# Tuning a helical minibinder against a PIN family toxin

The starting design is a minibinder of 71 residues in three helices, and modelling finds no reliable way for it to sit on its target. That target is the PIN family toxin component of a toxin-antitoxin system from a Chloroflexota bacterium.

Target sequence: MKAVLDTNVLVSAFLRDKGKSAQILSQNSRFELLICEEIVAELTDVLNRPGIRRKETYLEHRVHEYLERLRASGTWVTIAEIENLIPHDPPDNTVLACAVEGGAKYLVSGNKHLLDLKQHRRVKIVTPAQFLEILKST

Starting design: QFDDEDDLEDFIIALLIQSGDDELFLAALEAREDGRGSREYRQLYDYLEEELEGDSDRRRYRRRRRRRRRQ

Predicted starting complex, target first:
């Protein structure tokens, strides 16, 4: 099945190598990860914040490798149109557009506002823990 | 009995990304690295959820951010 991982999940997977989000990425062979330039750009911006880059050269090396691995392993989606479903939070609209246009069954997020939607069109919005349970059942 | 503990750190990270507050982000990461218990993480989540959720009174008060130049 196809899934989009929200930026916060991708950040969590980088920062918490034993967390739920990291476990999802370690099981990438069990689902089709959808990515788009907009999500990768947001992820890159977050990982370059001064608070995140507090460590030495090894952390910078890890960020570069992580981004390159995502770019190589994901299925690319080009977003043509973005529905203005959440006018006050445009990044949420972009992530939803990636999921819809990519034909994702799941959008995995820790964002409570997205999770409160539960579903948009065919896309079910779930937590990392819920998605791990889905992967175990599949 | 609360399964939201499984997602607690991911919820914290999502809230911190939305806030844009790098100092809170760093403090949460340091708390984890110092081996503080899940109780401190739960307290942080409860604080962030209340400060950053759409509670109209709290959201209006907290997000004011010294917008001093409204008039």
């Amino acid at each position: 099945m196809k899934a989009v991982l929200d930026t916060n999940v991708l950040v969590s997977a980088f920062l918490r190598d034993k967390g739920k989000s990291a476990q999802i990425l370690s099981q990438n062979s069990r689902f089709e990860l959808l990515i788009c330039e907009e999500i990768v750009a947001e992820l890159t911006d977050v990982l370059n914040r001064p608070g995140i880059r507090r460590k030495e050269t090894y952390l910078e090396h890890r960020v570069h490798e992580y981004l390159e691995r995502l770019r190589a392993s994901g299925t690319w989606v080009t977003i043509a149109e973005i529905e203005n479903l959440i006018p006050h939070d445009p990044p949420d609209n972009t992530v939803l557009a990636c999921a819809v246009e990519g034909g994702a069954k799941y959008l995995v997020s820790g964002n409570k506002h997205l999770l409160d939607l539960k579903q948009h069109r065919r896309v079910k919005i779930v937590t990392p823990a819920q998605f791990l349970e889905i992967l175990k059942s599949t | 009995q609360f399964d939201d503990e499984d997602d607690l750190e991911d919820f914290i990270i999502a809230l911190l990304i939305q806030s844009g507050d790098d100092e809170l982000f760093l403090a949460a990461l340091e708390a984890r690295e110092d081996g503080r218990g899940s109780r401190e993480y739960r307290q942080l989540y409860d604080y962030l959820e209340e400060e950053l959720e759409g509670d109209s009174d709290r959201r209006r008060y907290r997000r004011r951010r010294r917008r001093r130049r409204r008039q």

All structures and binding effects described here are predicted, not measured. Each candidate is built from and compared with the best design so far, called the parent. Residues belong to the binder unless marked as the target's.

## Candidate 1

E to S at position 33 and E to M at position 49 are expected to reduce affinity. Helices 2 and 3 each lose an acid, but neither design docks reliably, so no contact explains the decline. The starting design remains the parent.

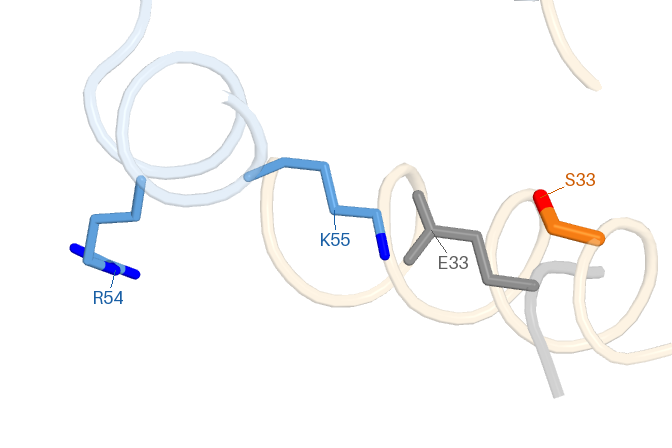
E to S at position 33 near target R54 and K55, with the old side chain gray, the new one orange and target residues blue. These views use one predicted model apiece and draw its polar contacts as dashes; a bond that most other predictions lack is treated as absent in the text.

## Candidate 2

With I to N at position 17 and D to K at position 22, predicted binding is weaker. Helix 1 loses a hydrophobic side chain and a charge on helix 2 is reversed. Placement stays uncertain, leaving the cause open, and both substitutions are discarded.

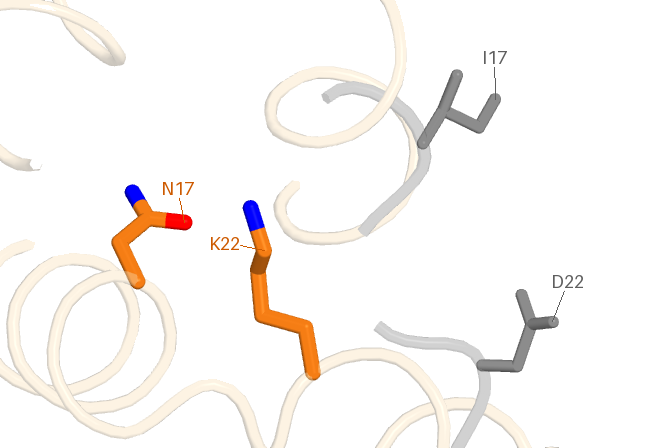
I to N at position 17 and D to K at position 22, with the parent overlaid on the candidate and no target residue close enough to draw.

## Candidate 3

This candidate combines Q to N at position 18, L to E at position 26 and E to Q at position 49, and it underperforms in silico. It shortens an amide, adds an acid and neutralizes another, without yielding an interface to interpret. The parent stands.

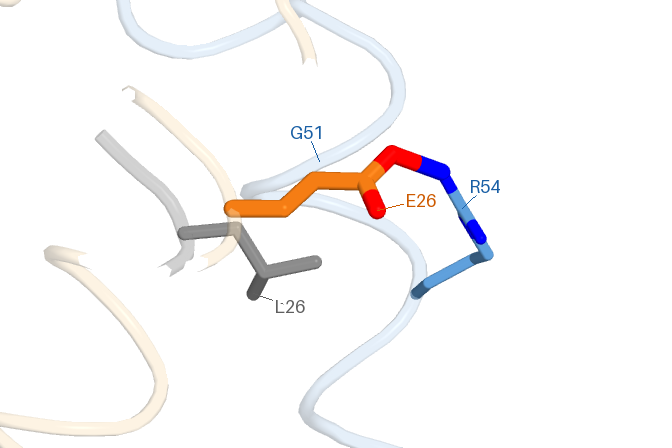
L to E at position 26, with target G51 and R54.

## Candidate 4

E to Q at position 9, L to R at position 29 and E to D at position 49 give weaker predicted binding. Every helix changes, yet the binder's location remains unresolved, so contacts offer no explanation. None is kept.

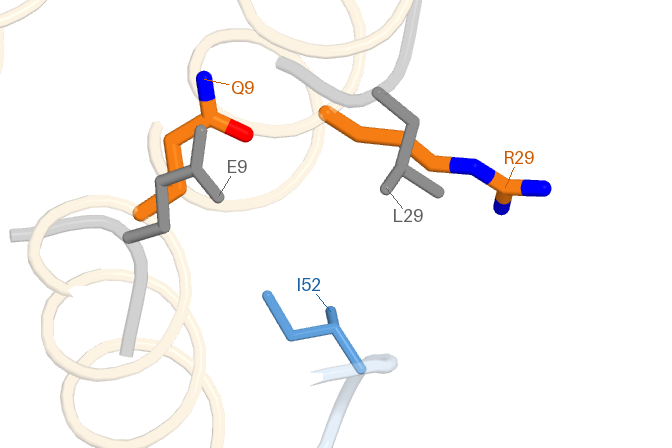
L to R at position 29 and E to Q at position 9, with target I52 and the parent overlaid on the candidate.

## Candidate 5

D to A at position 10, L to D at position 26 and R to H at position 69 are expected to enhance affinity. The binder now settles into a defined position. On helix 1, A10 lightly brushes target N8, G110 and P128. On helix 2, D26 rests against target G51 and forms a salt bridge with target R54. H69, on helix 3, makes no lasting contact.

Burying a carboxylate without a partner is costly, so alanine may let helix 1 approach more closely, although the substitutions' effects cannot be separated. All three pass into the new parent.

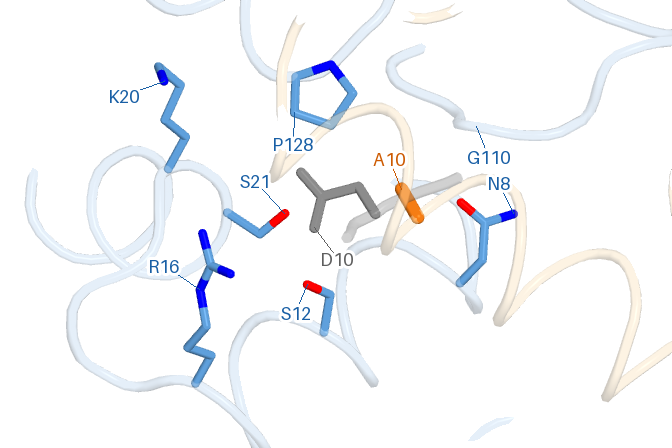
D to A at position 10, with target residues including N8, G110 and P128.

## Candidate 6

With D to L at position 7, D to E at position 26 and L to S at position 29, predicted binding is far weaker. In the parent, D7 on helix 1 hydrogen bonds to target T127 and the backbone of target A129, while L29 on helix 2 lies against target I52. Leucine's side chain cannot make those bonds, serine offers little nonpolar surface, and glutamate lengthens the acid facing target R54. Reliable docking is lost, and the parent stays.

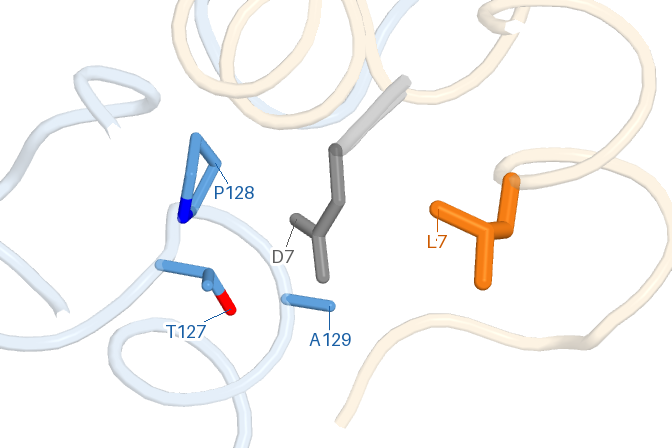
D to L at position 7, overlaid on the parent's pose beside target T127, P128 and A129.

## Candidate 7

Carrying E to Y at position 5 and R to Y at position 32, this candidate underperforms severely in silico and is dropped. E5 on helix 1 only grazes target R16, as R32 on helix 2 does target L15 and R16. The rings may be hard to accommodate, but such faint contacts do not explain why the placement becomes uncertain.

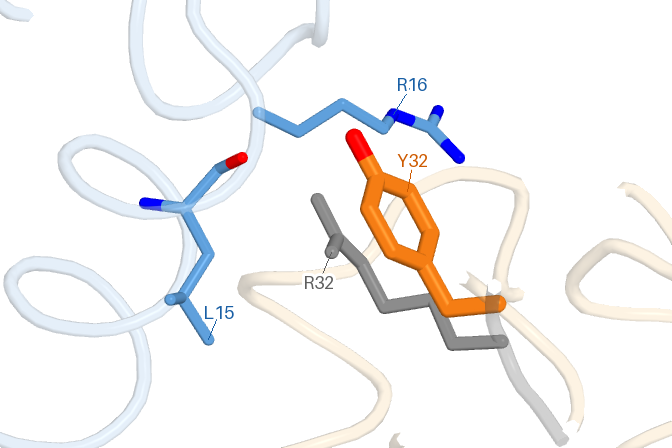
R to Y at position 32, overlaid on the parent's pose near target L15 and R16.

## Candidate 8

Q to N at position 1 and A to L at position 14 are expected to reduce affinity sharply. The terminal Q1 has no regular partner, whereas A14 on helix 1 fits against target N8 and N111. Leucine plausibly needs more room than this spot allows. The candidate has no dependable pose and is set aside.

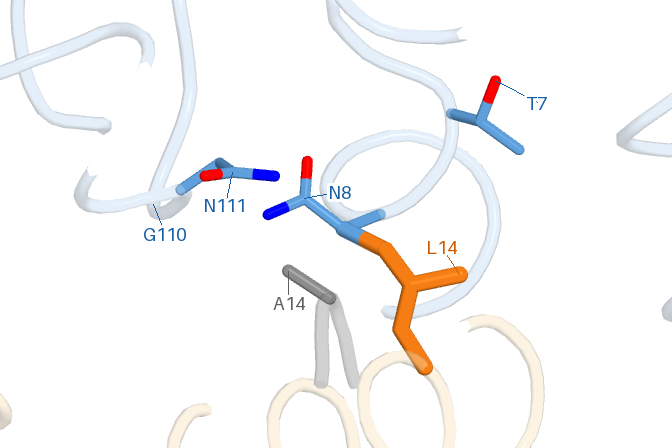
A to L at position 14, with target T7, N8, G110 and N111.

## Candidate 9

After D to H at position 6 and D to N at position 26, predicted binding is much weaker. D6 on helix 1 forms a salt bridge with target R16, lies against target G19 and K20, and hydrogen bonds to the latter's backbone. D26 pairs with target R54. Removing two acids that face arginines may be what unsettles the complex. The parent is retained.

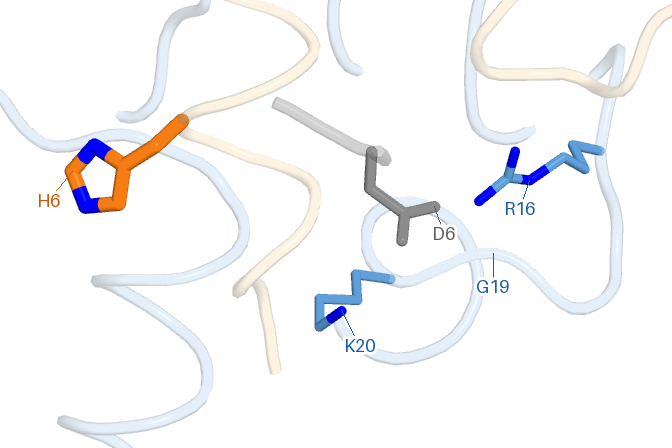
D to H at position 6, overlaid on the parent's pose beside target R16, G19 and K20.

## Candidate 10

E to K at position 9 and Q to K at position 18 make a candidate that underperforms by a wide margin in silico. On the parent's helix 1, E9 hydrogen bonds to target S12 and Q18 to target D89. Lysine's charged amine cannot accept hydrogen bonds, and nearby target arginines may repel it. Docking becomes unreliable, and neither lysine is kept.

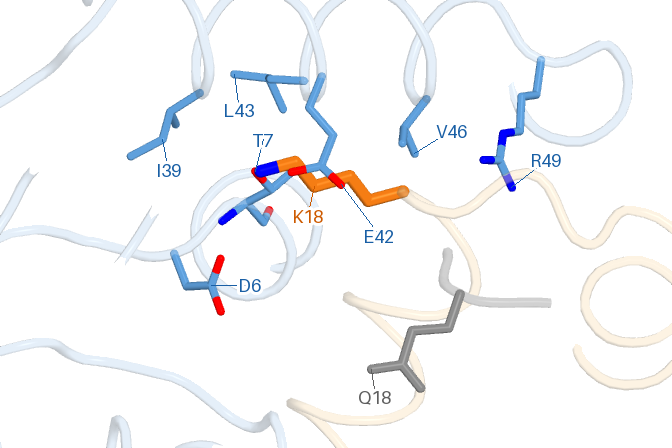
Q to K at position 18, overlaid on the parent's pose among target residues including T7, E42, V46 and R49.

## Candidate 11

A to T at position 14, R to Y at position 32 and E to R at position 33 are expected to reduce affinity greatly. Branched threonine could crowd target N8 and N111, where alanine fits. Tyrosine adds a ring near target L15 and R16, and arginine brings like charge toward target K55, which E33 skims. Any of these might account for the loss of a settled pose. The parent is unchanged.

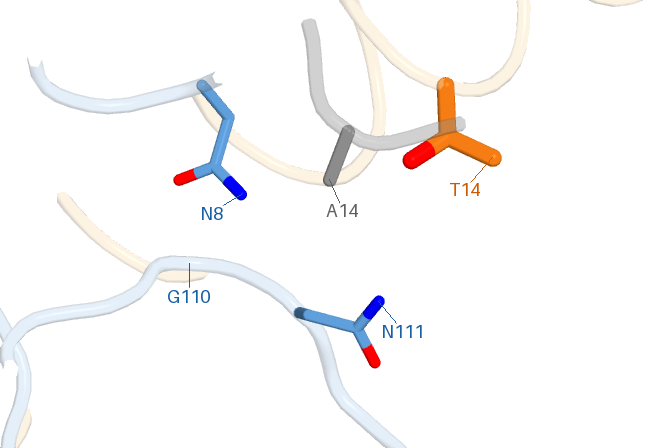
A to T at position 14, overlaid on the parent's pose near target N8, G110 and N111.

## Candidate 12

D to S at position 26 and L to K at position 29 leave predicted binding far weaker. Serine gives up the charge that pairs with target R54, and lysine puts a charge where leucine meets hydrophobic target I52. Helix 2 probably loses its hold, as no clear binding mode remains. Neither substitution is adopted.

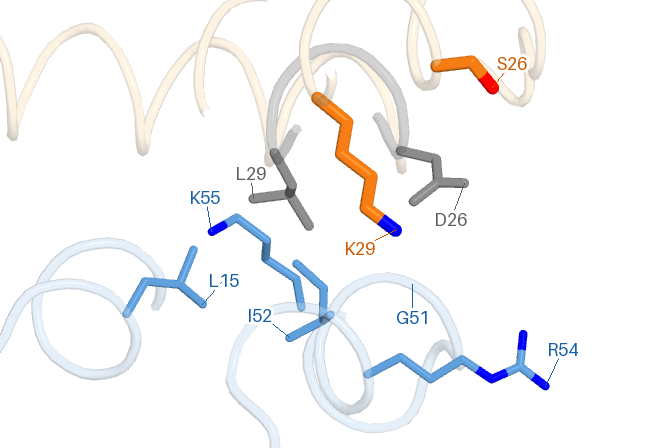
L to K at position 29 and D to S at position 26, with target L15, G51, I52, R54 and K55.

## Candidate 13

With F to H at position 25 and E to D at position 33, the candidate heavily underperforms in silico and is discarded. F25 on helix 2 nestles against target V46, R49 and I52, while E33 hardly reaches target K55. Polar histidine in that largely nonpolar patch is the likelier, though unproven, reason the binder no longer docks consistently.

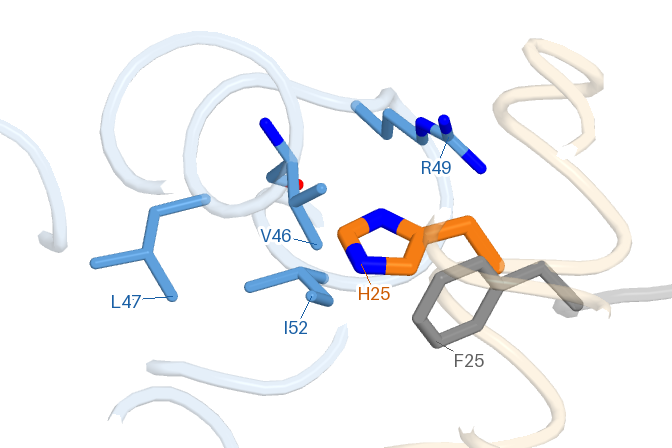
F to H at position 25, overlaid on the parent's pose beside target V46, L47, R49 and I52.

## Candidate 14

L to E at position 16 and E to D at position 30 are expected to reduce affinity markedly. L16 on helix 1 hydrogen bonds to target R49 through its backbone, which glutamate could also do. On helix 2, the shorter aspartate may miss E30's salt bridge with target K55. These contacts only partly explain the loss of a defined pose. The parent stays.

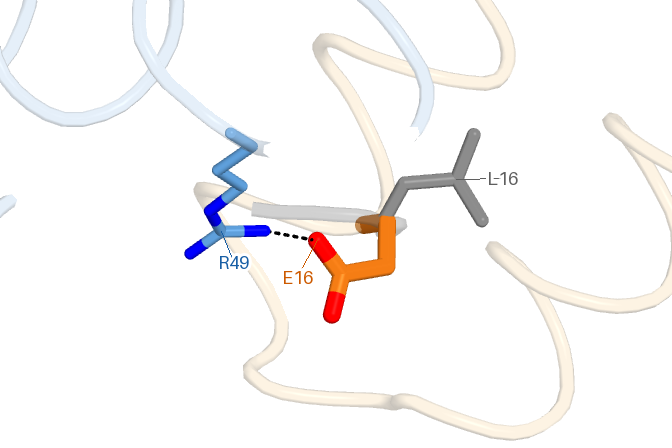
L to E at position 16, with target R49.

## Candidate 15

With D to N at position 7, R to N at position 36 and E to F at position 49, predicted binding is weaker. Replacing loop residue R36 removes a like charge near target R16. However, helix 3 gives up E49's salt bridge with target K112, and asparagine may accept hydrogen bonds from target T127 and A129 less well than aspartate. The costs appear to outweigh any relief. Placement is uncertain, and none is kept.

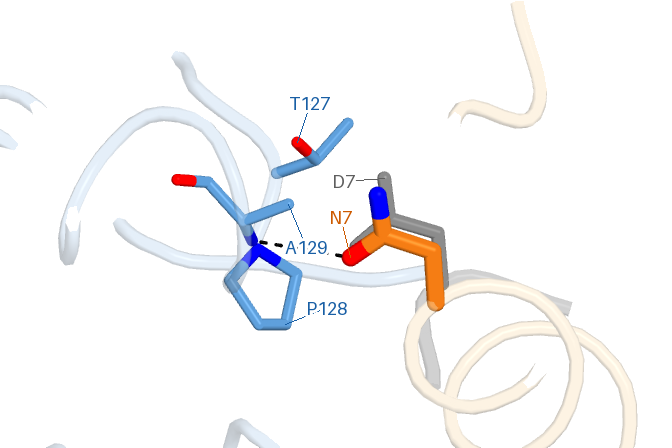
D to N at position 7, with target T127, P128 and A129.

## Candidate 16

Bearing D to H at position 26 and R to I at position 32, this candidate outperforms the parent in silico and replaces it. H26 lacks the salt bridge to target R54, but leans on target G51 and R54 and hydrogen bonds to the glycine's backbone. I32 has no persistent contact, though removing arginine may ease repulsion from target R16. D22 also now meets target P50. Whichever substitution matters more, an acid at position 26 appears dispensable.

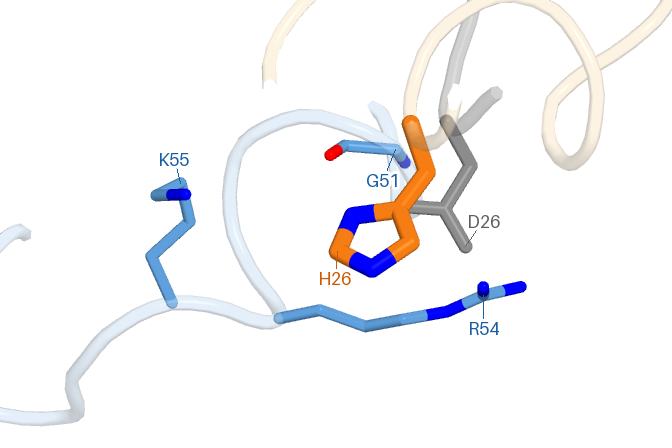
D to H at position 26, with target G51, R54 and K55.

## Candidate 17

F to Y at position 2 and R to L at position 65 are expected to enhance affinity. In the N-terminal loop, F2 touches target L115, whereas the more polar Y2 lies against target K112. F11 on helix 1 shifts from target K112 to target L115 and T127, plausibly a better setting for its nonpolar ring, while H26 loses its hydrogen bond. Position 65 on helix 3 has no steady partner before or after, so tyrosine seems the likelier cause, but it is not tested alone. Both are carried forward.

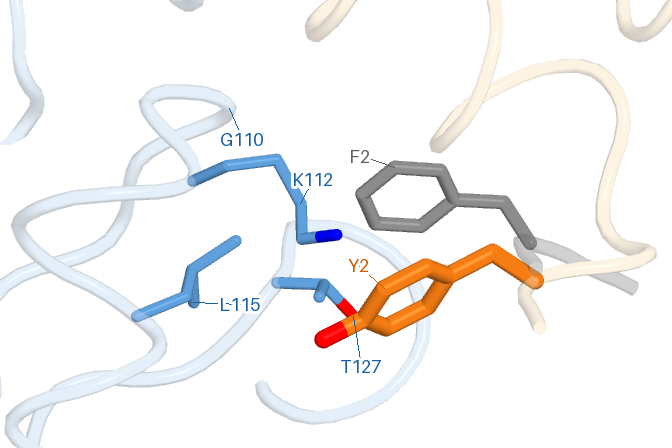
F to Y at position 2, with target G110, K112, L115 and T127.

## Candidate 18

E to M at position 30 and E to W at position 53 give weaker predicted binding. Neither E30 in this parent nor M30 engages the target steadily. On helix 3, W53 lies against target H113, which E53 only brushes, and F11 regains target K112. These added contacts do not explain the decline, and the parent stands.

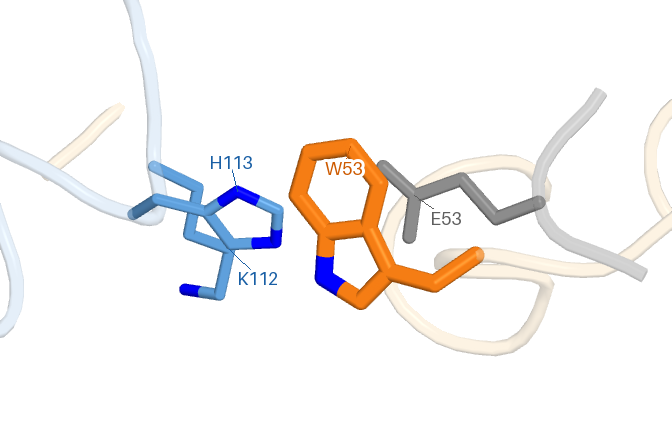
E to W at position 53, with target K112 and H113.

## Candidate 19

With E to I at position 9 and L to V at position 29, the candidate outperforms its parent in silico. I9 gives up a hydrogen bond to target S12 and a salt bridge with target R16, but still rests on that arginine, now joined by I32. The smaller V29 keeps target L15 while releasing target I52 and K55.

Elsewhere, D6 switches its salt bridge from target R16 to target K20, F11 regains target K112, and I13 leaves target S12. Nonpolar packing along the arginine may compensate for the lost polar bonds, though neither substitution is isolated. Both are kept.

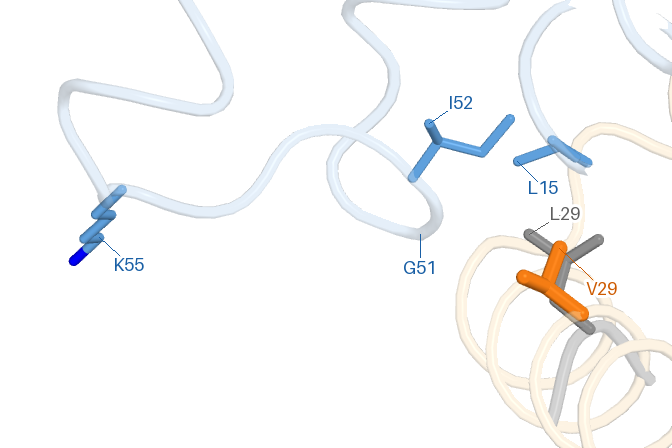
L to V at position 29, with target L15, G51, I52 and K55.

## The final design

Candidate 19 is the best overall, with a confidently modelled interface and far stronger predicted binding than the start. It accumulates Y2, I9, A10, H26, V29, I32, L65 and H69.

Final sequence: QYDDEDDLIAFIIALLIQSGDDELFHAAVEAIEDGRGSREYRQLYDYLEEELEGDSDRRRYRRRLRRRHRQ

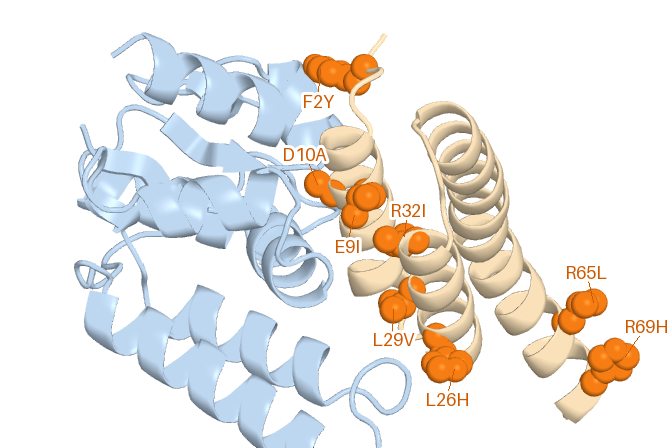
The final complex, with the target pale blue, the binder pale orange and side chains that differ from the start as orange spheres.

## What this target wants from a binder

The predictions favor an interface built on helices 1 and 2, although grouped substitutions make each positional preference an inference. Acids suit the binder's N-terminal end, where D4 and D6 pair with target K20 and D7 hydrogen bonds to target T127 and A129. Small residues suit positions 10 and 14, against target P128 and N8. Around them, Y2, I9, F11, I13 and I17 supply aromatic and aliphatic packing, and Q18 hydrogen bonds to target D89.

On helix 2, the models favor phenylalanine at position 25 against target V46, R49 and I52, and aliphatic residues at 29 and 32 beside target L15 and R16. Histidine or aspartate serves at 26, next to target G51, and E30 supplies the final salt bridge to target R54.

The predictions argue against bulk at position 14, polar residues at 25 or 29, lysines at 9 and 18 together, tyrosine at 32, and removing the acids at 6 or 7.